# Designing an antibody Fv against a ubiquitin-like domain-containing protein

The target is a ubiquitin-like domain-containing protein from Candidatus Rokubacteria bacterium.

Target sequence, possibly a single domain: METKHHVINIVVEVDGRNRHVRFETSPITGREIRERAGAPLTDDLTQLVHGKPSGGNIGLDDLVAIKDGDHFIALPTGTVS

Starting Fv, numbered sequentially along its heavy (H:) and light (L:) chains: VH: QVQLKQSGPGLVAPSQSLSITCTVSGFKGNDYGVSWVRQPPGKGLEWLGVILVRGGKEYNSALKSRLTISKDNSKSQVFLKMNSLQSEDTARYYCASMPLYSFAKDYWGQGTSVTVSA VL: DVLMTQSPLSLPVSLGDQASISCRSSQSVVGFNVELNVEWYLQKPGQSPKLLIYKASNRASGVPNRFSGSGSGTDFTLKISRVEAEDLGVYYCFQNYDDEDTFGGGTKLEIK

A model of the two together, with the target as the first chain:
Amino acid sequence: METKHHVINIVVEVDGRNRHVRFETSPITGREIRERAGAPLTDDLTQLVHGKPSGGNIGLDDLVAIKDGDHFIALPTGTVS
Amino acid sequence: QVQLKQSGPGLVAPSQSLSITCTVSGFKGNDYGVSWVRQPPGKGLEWLGVILVRGGKEYNSALKSRLTISKDNSKSQVFLKMNSLQSEDTARYYCASMPLYSFAKDYWGQGTSVTVSA
Amino acid sequence: DVLMTQSPLSLPVSLGDQASISCRSSQSVVGFNVELNVEWYLQKPGQSPKLLIYKASNRASGVPNRFSGSGSGTDFTLKISRVEAEDLGVYYCFQNYDDEDTFGGGTKLEIK
């Protein structure tokens, strides 16, 4: 049997859209999350838990231990919610 | 308070084009997207497309070849153009705003009744 | 395309009844946490649609707490704990998964 691949599905909100993106590894960088979701690298990236922000901005080089169903929002830098 | 005011023709000849303007007020700046939705008489809602805050556009695949959505941020206006109208395109056409970073209410225009008749 | 199938098509009630409206997706609106793509709208006679619920379970501003949304898998439900006359009209579910959005066929909430 070949090695099983575990696909990790996350959601990133970009411009009011829920972008469903897939990864085969964890952890991944905030840069990779933005790129795969189609968000500009200049956006602030924040994890949401039950629809509410959890933690601060995830920087481009920060490692994120993503799990299936994790939810993020990407907003233009300096945007106030 | 956010308001969407629609303008456009009510009666259109077959094979002609429809143009509807949605004028948006009450947002700070241009941080909103706009969706377009139509409703044929006595029937349900049909999504037509959206223009996102940063200009991305997405369309109902069945209508994509006939639709154009555009936005003029300097006038706070969003436009729907639909070509080659047929009788099946008779409907009430709505614009609706989609805030970028708020869970605030979705805001809808009053609707534009469009009749396509010979 | 993802189809959103609503049931029932018509739901007759008495005022004060609990009402429950179902919406089922054909596929792909649901994965891990993708219920975040589901919305509910009410259209009262002669009016524009009004947002009730977004991201499957969050009430829009100004929506009474007698409205609640839930769902998992491909099945989503809107509940009204105590129907009032102002709640009558047609309810639509909506999904915004990926780049093509769809409405359900509608459920008419009406007096018996």

Every structure and binding outcome here is a computed prediction, and nothing has been measured.

## Candidate 1: L:E35→Q

If we introduce L:E35→Q, should we expect the binder to improve?

Prediction: No, expect no meaningful change. Neither side chain at this CDR-L1 position holds a steady contact with the target. Elsewhere, packing against target V11 and R17 is gained while hydrogen bonds to N18 and H20 are lost. The starting design remains the current lead.

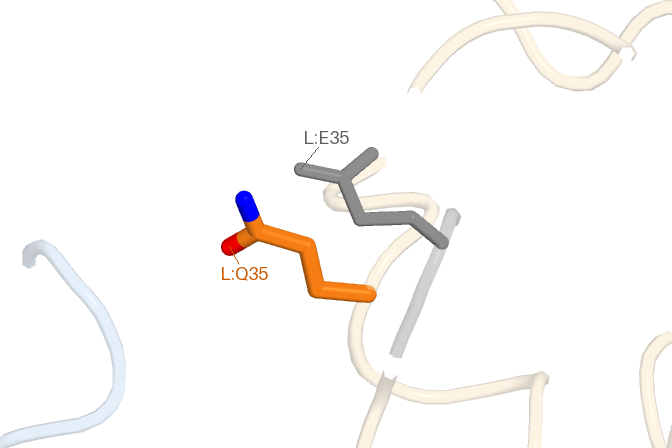
L:E35→Q, with the old binder overlaid on the new pose, the old side chain gray and the new one orange; target residues, blue in close-ups, are too distant to appear. Each close-up shows one of several predicted models, with close polar atoms joined by dashes; a bond that most other predictions lack is treated as absent in the text.

## Candidate 2: H:L52→S + H:E58→D + L:G31→V

Should H:L52→S + H:E58→D + L:G31→V bind worse than the current lead?

Prediction: No, it should bind better, and it becomes the current lead. In CDR-H2, H:S52 only grazes target D15, where leucine rested against D15 and R17. The shorter H:D58 keeps the salt bridges to target R17 and R19. In CDR-L1, L:V31 reaches target G69, a contact glycine lacked.

The pose shifts, bringing H:V53 against target D15 and giving L:Y97 a backbone hydrogen bond to N18, while L:K55 loses its salt bridge to E13. No single substitution can be credited.

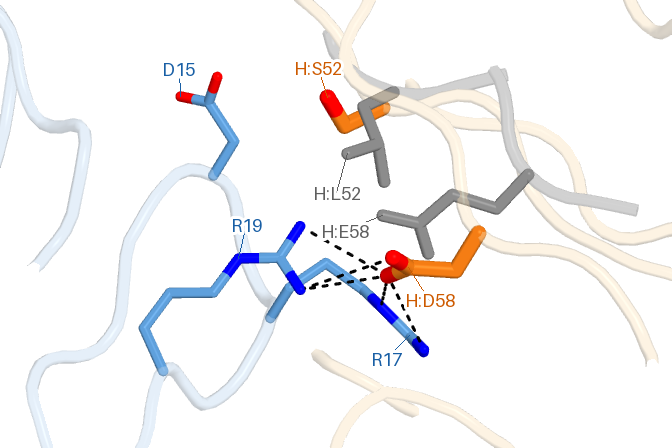
H:E58→D and H:L52→S with target D15, R17 and R19.

## Candidate 3: H:S102→T

What happens to binding with H:S102→T?

Prediction: It likely stays put. This CDR-H3 serine only brushes target G16, and threonine makes no lasting contact, so little seems to be at stake. The lead keeps serine.

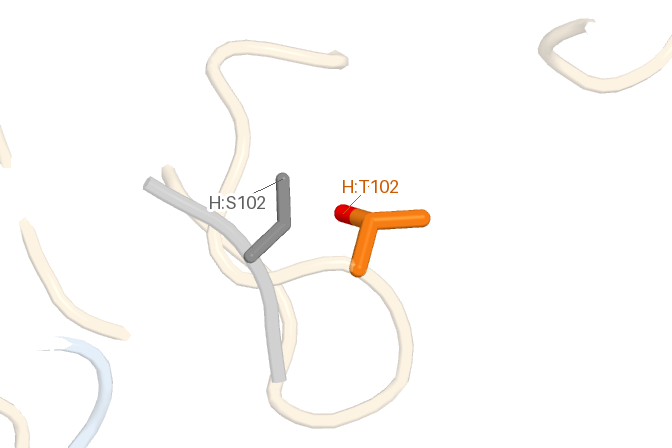
H:S102→T, with no target residue near enough to draw.

## Candidate 4: H:S52→K

Is H:S52→K worth pursuing for binding?

Prediction: No, it is expected to bind far worse. Serine lightly touches target D15, but the lysine variant cannot be placed reliably on the target. A long, positive side chain plausibly fits poorly so near target R17 and R19.

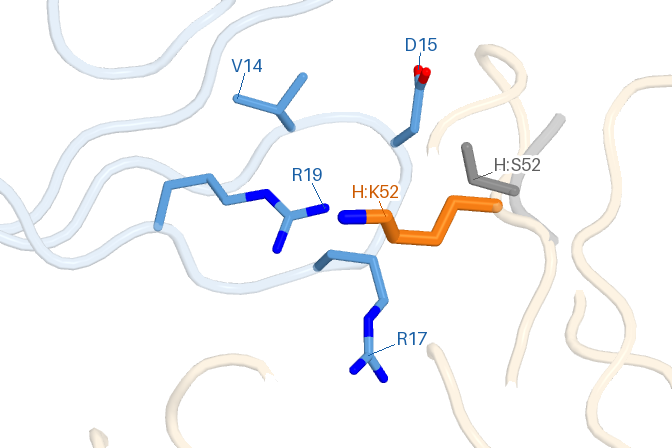
H:S52→K overlaid on the earlier pose, with target V14, D15, R17 and R19.

## Candidate 5: H:D58→E + H:Y101→G + L:E35→V

Should we expect an improvement from H:D58→E + H:Y101→G + L:E35→V?

Prediction: No, expect a steep decline. In the lead, H:D58 pairs with target R17 and R19, H:Y101 in CDR-H3 lies against target L75, and L:E35 has no steady partner. The variant yields no dependable binding arrangement. Losing the tyrosine ring may matter, but the effects cannot be separated.

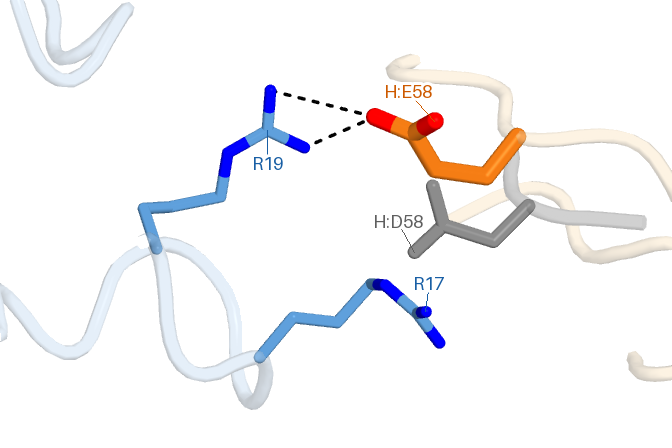
H:D58→E with target R17 and R19.

## Candidate 6: L:Y97→L

Would L:Y97→L bind less well than the current lead?

Prediction: Yes, it should bind worse. This CDR-L3 tyrosine lies against target H20 and makes backbone hydrogen bonds to N18 and H20. Leucine touches the same residues without those bonds, and neighbouring L:D98 loses contact with H20. The ring may help hold the loop in position for hydrogen bonding.

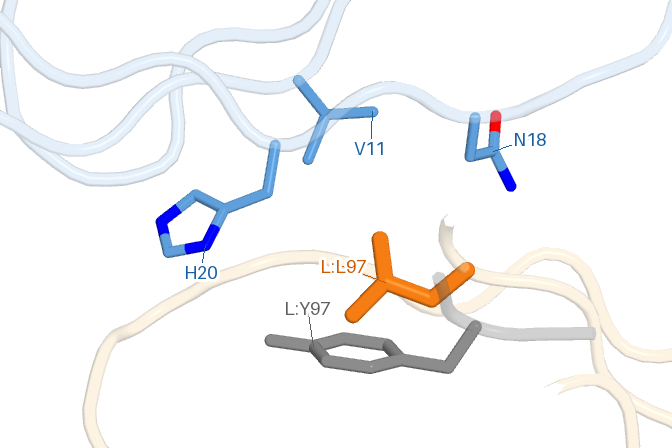
L:Y97→L with target V11, N18 and H20.

## Candidate 7: H:R54→Y

How does binding respond to H:R54→Y?

Prediction: It likely drops sharply. This CDR-H2 arginine forms salt bridges with target D15 and D43 and rests against P40 and P76. With tyrosine, no convincing complex emerges, probably because a neutral ring cannot replace the charge pairing.

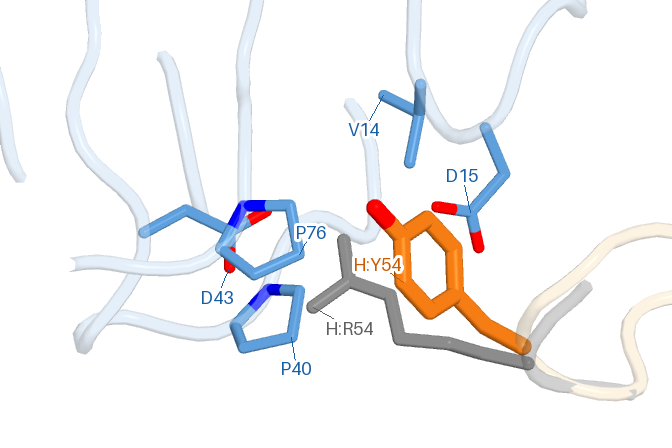
H:R54→Y overlaid on the earlier pose, with target V14, D15, P40, D43 and P76.

## Candidate 8: H:V53→P + H:R54→W

Is H:V53→P + H:R54→W worth taking further?

Prediction: No, its modelled binding is far worse. The lead's H:V53 and H:R54 both meet target D15, whereas this variant's placement is uncertain. Tryptophan removes the charge and proline may distort the loop, though their shares of the decline are unknown.

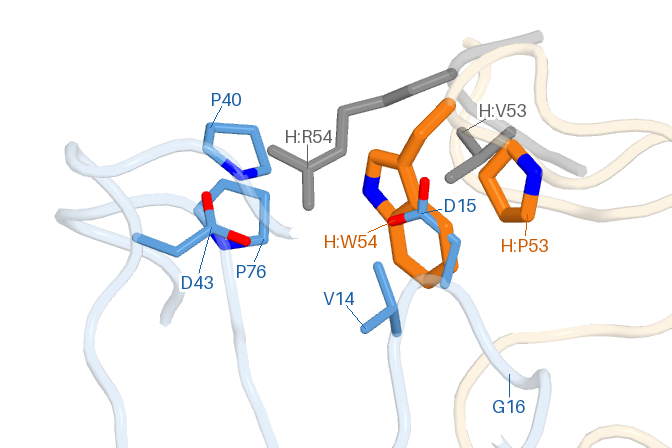
H:V53→P + H:R54→W overlaid on the earlier pose, with target residues including D15, G16 and D43.

## Candidate 9: H:R54→F

If we make H:R54→F, should the binder improve?

Prediction: No, expect a large decline. Phenylalanine could in principle lie against target P40 and P76, but it offers no charge to D15 and D43. Again no reliable pose appears, suggesting that bulk cannot stand in for arginine.

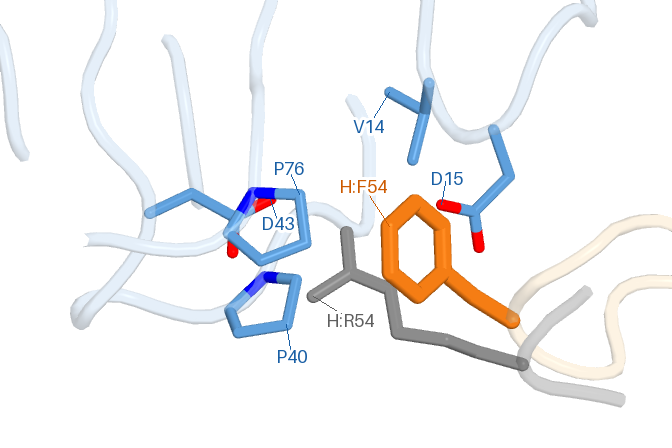
H:R54→F overlaid on the earlier pose, with target V14, D15, P40, D43 and P76.

## Candidate 10: H:D58→T

Should H:D58→T fall behind the current lead?

Prediction: Yes, it should bind far worse. Neutral threonine cannot reproduce aspartate's salt bridges to target R17 and R19, and the variant has no trustworthy placement. These arginines appear to need an acidic partner.

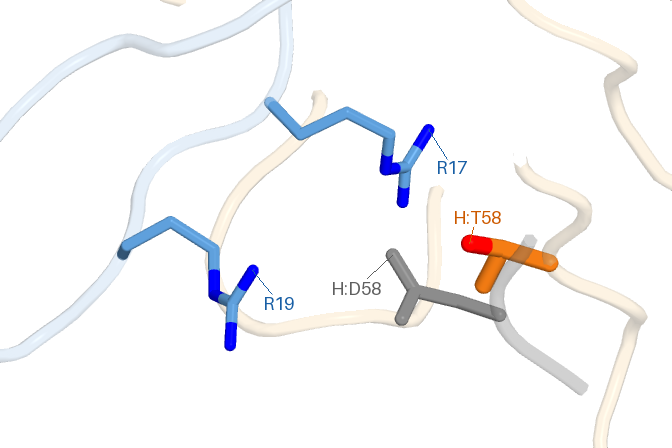
H:D58→T with target R17 and R19.

## Candidate 11: L:F32→G

What does L:F32→G do to binding?

Prediction: Binding likely goes up, and this becomes the current lead. The CDR-L1 phenylalanine rested on target G69, while glycine only skims H50, G69 and H71.

Around it, L:V31 gains contact with target H71, L:V34 moves from H71 to H50, and L:D98 adds a backbone hydrogen bond to R17. Trading the ring for a flexible glycine may let these residues settle better.

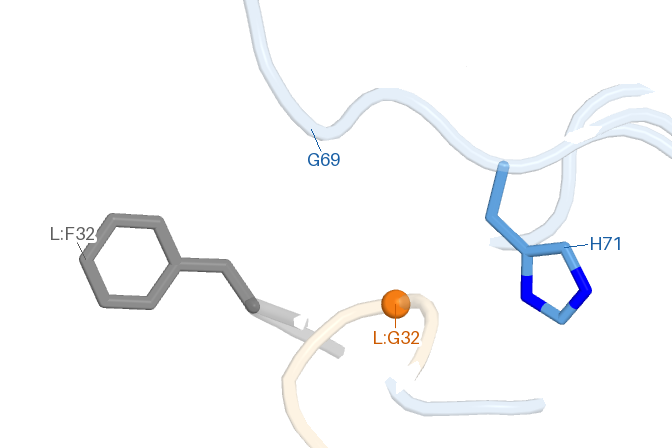
L:F32→G, with the old binder overlaid on the new pose, beside target G69 and H71.

## Candidate 12: L:N33→S + L:E35→Q

Is L:N33→S + L:E35→Q worth keeping?

Prediction: Yes, it is expected to bind better and becomes the current lead. Neither L:N33 nor L:S33 steadily engages the target. L:Q35 lightly touches target E13, N18 and H71, where glutamate brushed only H71, and L:N96 gains a backbone hydrogen bond to N18.

Removing a negative charge near target E13 may help. However, L:E35→Q alone made no real difference in the starting design, so the gain could depend on serine or on the substitutions kept since.

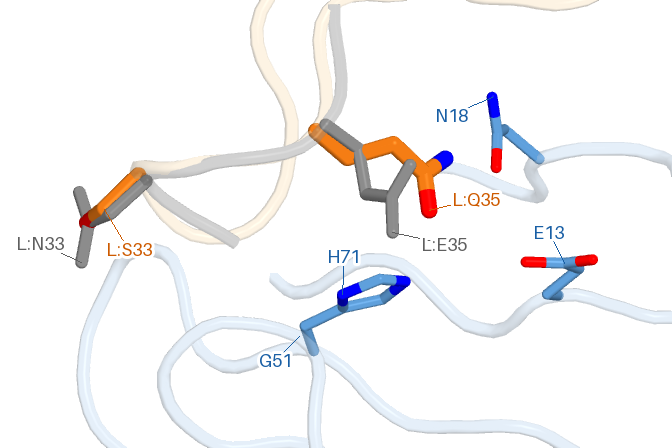
L:N33→S + L:E35→Q with target E13, N18, G51 and H71.

## Candidate 13: H:K57→T + H:D58→E + L:V38→I

If we introduce H:K57→T + H:D58→E + L:V38→I, should binding improve?

Prediction: No, expect a large decline. H:E58 keeps the salt bridge to target R17 but loses that to R19. The other positions, in CDR-H2 and CDR-L1, have no steady target contact before or after.

The longer acid may suit this pose poorly. Yet glutamate reached R19 in the starting design, and indirect effects of the other substitutions remain possible.

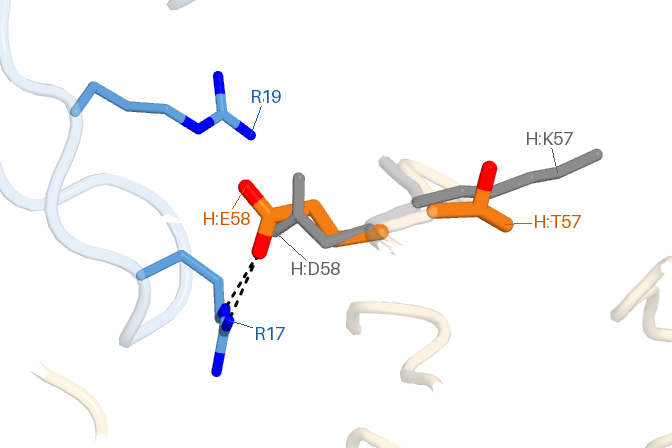
H:D58→E and H:K57→T with target R17 and R19.

## Candidate 14: H:R54→I + L:Y97→T + L:D101→T

Should H:R54→I + L:Y97→T + L:D101→T bind worse than the current lead?

Prediction: Yes, it should be far worse. In the lead, H:R54 pairs with target D15 and D43, L:Y97 hydrogen-bonds to N18 and H20, and L:D101 in CDR-L3 pairs with R17. Replacing them together leaves no credible complex. Lost charge pairing probably contributes, but no substitution can be singled out.

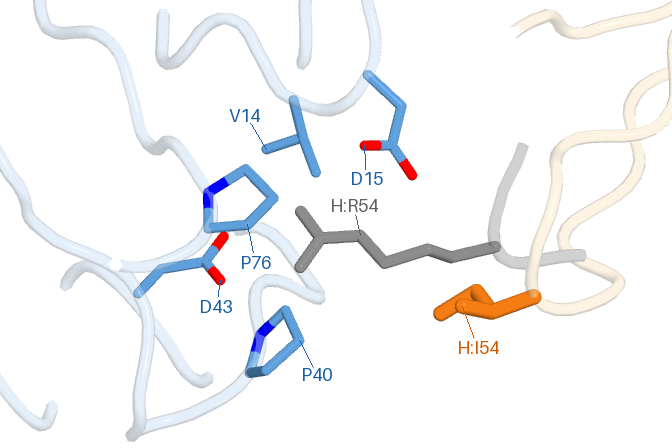
H:R54→I overlaid on the earlier pose, with target V14, D15, P40, D43 and P76.

## Candidate 15: H:S52→R

What happens to binding in the H:S52→R variant?

Prediction: It likely falls steeply. Where serine grazed target D15, arginine hydrogen-bonds to its backbone and presses against D15 and R17, bringing positive charges together. The pose shifts, and despite new contacts elsewhere, H:R54 loses its salt bridge to D15 and H:D58 loses that to R19. As with lysine, bulk and repulsion are the likely causes.

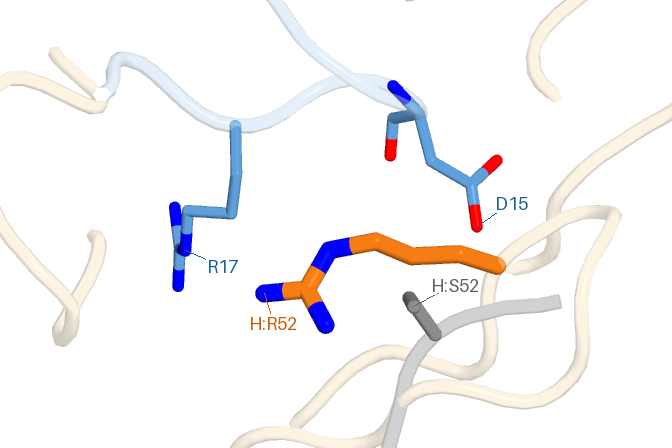
H:S52→R with target D15 and R17.

## Candidate 16: H:R54→K

Does H:R54→K merit pursuing?

Prediction: No, it is expected to bind far worse. Lysine still touches target D15 and makes a backbone hydrogen bond to it. However, the salt bridges to D15 and D43 disappear, along with the packing against P40 and P76. Charge alone seems insufficient without arginine's reach and broad guanidinium group.

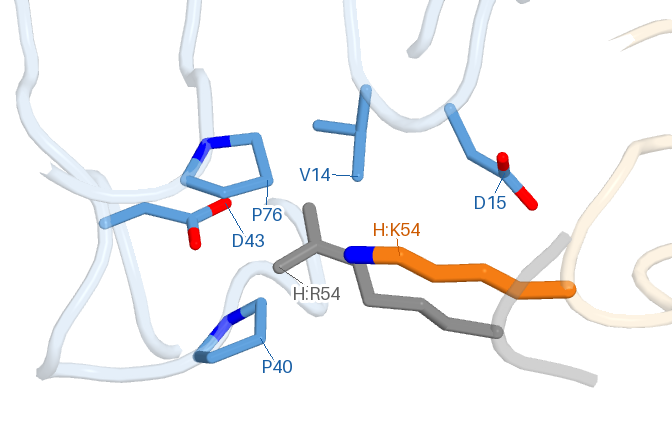
H:R54→K with target V14, D15, P40, D43 and P76.

## Candidate 17: L:V31→H

Should we expect L:V31→H to improve the binder?

Prediction: No, expect a large decline. Valine nestles against target V11 and H71. Histidine instead lies against N9 and G69 and hydrogen-bonds to their backbones, while L:V34 leaves target H50 for V11 and H71. The larger, polar ring seems to rearrange the loop's packing at a cost its new bonds do not repay.

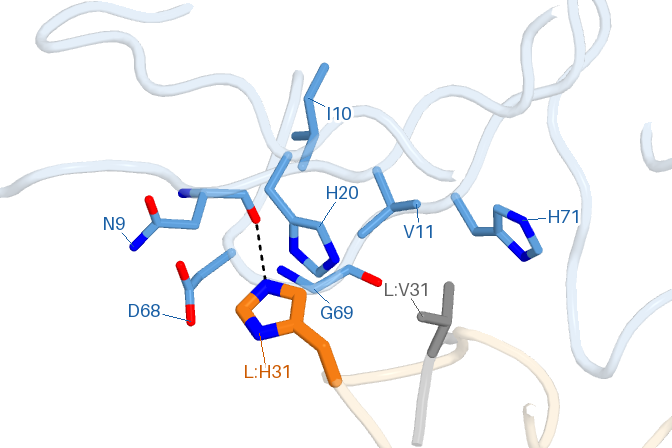
L:V31→H with target residues including N9, V11, G69 and H71.

## What this target wants from a binder

The best design is candidate 12, predicted to bind far better than the start, with a confidently modelled interface. It carries H:L52→S + H:E58→D + L:G31→V + L:F32→G + L:N33→S + L:E35→Q.

Final sequence: VH: QVQLKQSGPGLVAPSQSLSITCTVSGFKGNDYGVSWVRQPPGKGLEWLGVISVRGGKDYNSALKSRLTISKDNSKSQVFLKMNSLQSEDTARYYCASMPLYSFAKDYWGQGTSVTVSA VL: DVLMTQSPLSLPVSLGDQASISCRSSQSVVVGSVQLNVEWYLQKPGQSPKLLIYKASNRASGVPNRFSGSGSGTDFTLKISRVEAEDLGVYYCFQNYDDEDTFGGGTKLEIK

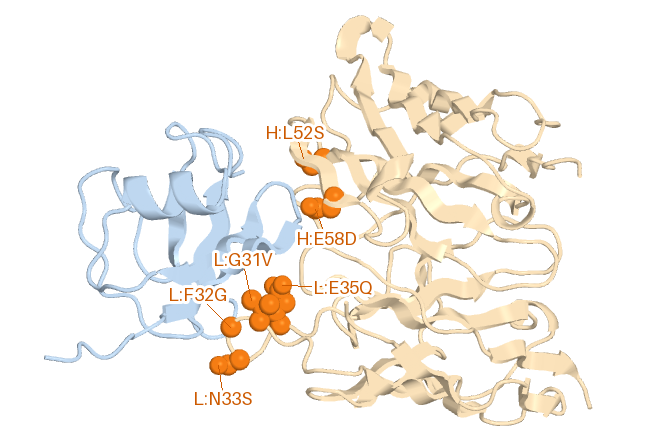
The whole final complex, with the target pale blue, the binder pale orange and side chains that differ from the start as orange spheres.

The predictions favor closely matched charges: H:R54 facing target D15 and D43, and an acid, H:D58, facing R17 and R19, with L:D101 also pairing with R17. Nearby, the small, neutral H:S52 appears to leave this network undisturbed.

On the light chain, they favor aromatic L:Y97 against target H20, supported by hydrogen bonds to N18. They also favor a compact, nonpolar L:V31 against target V11 and H71, with the minimal L:G32 beside it and L:V34 against target H50.

They argue against replacing H:R54, even with lysine, and against neutralizing H:D58. They also disfavor long, positive side chains in place of H:S52, leucine in place of L:Y97 and histidine in place of L:V31.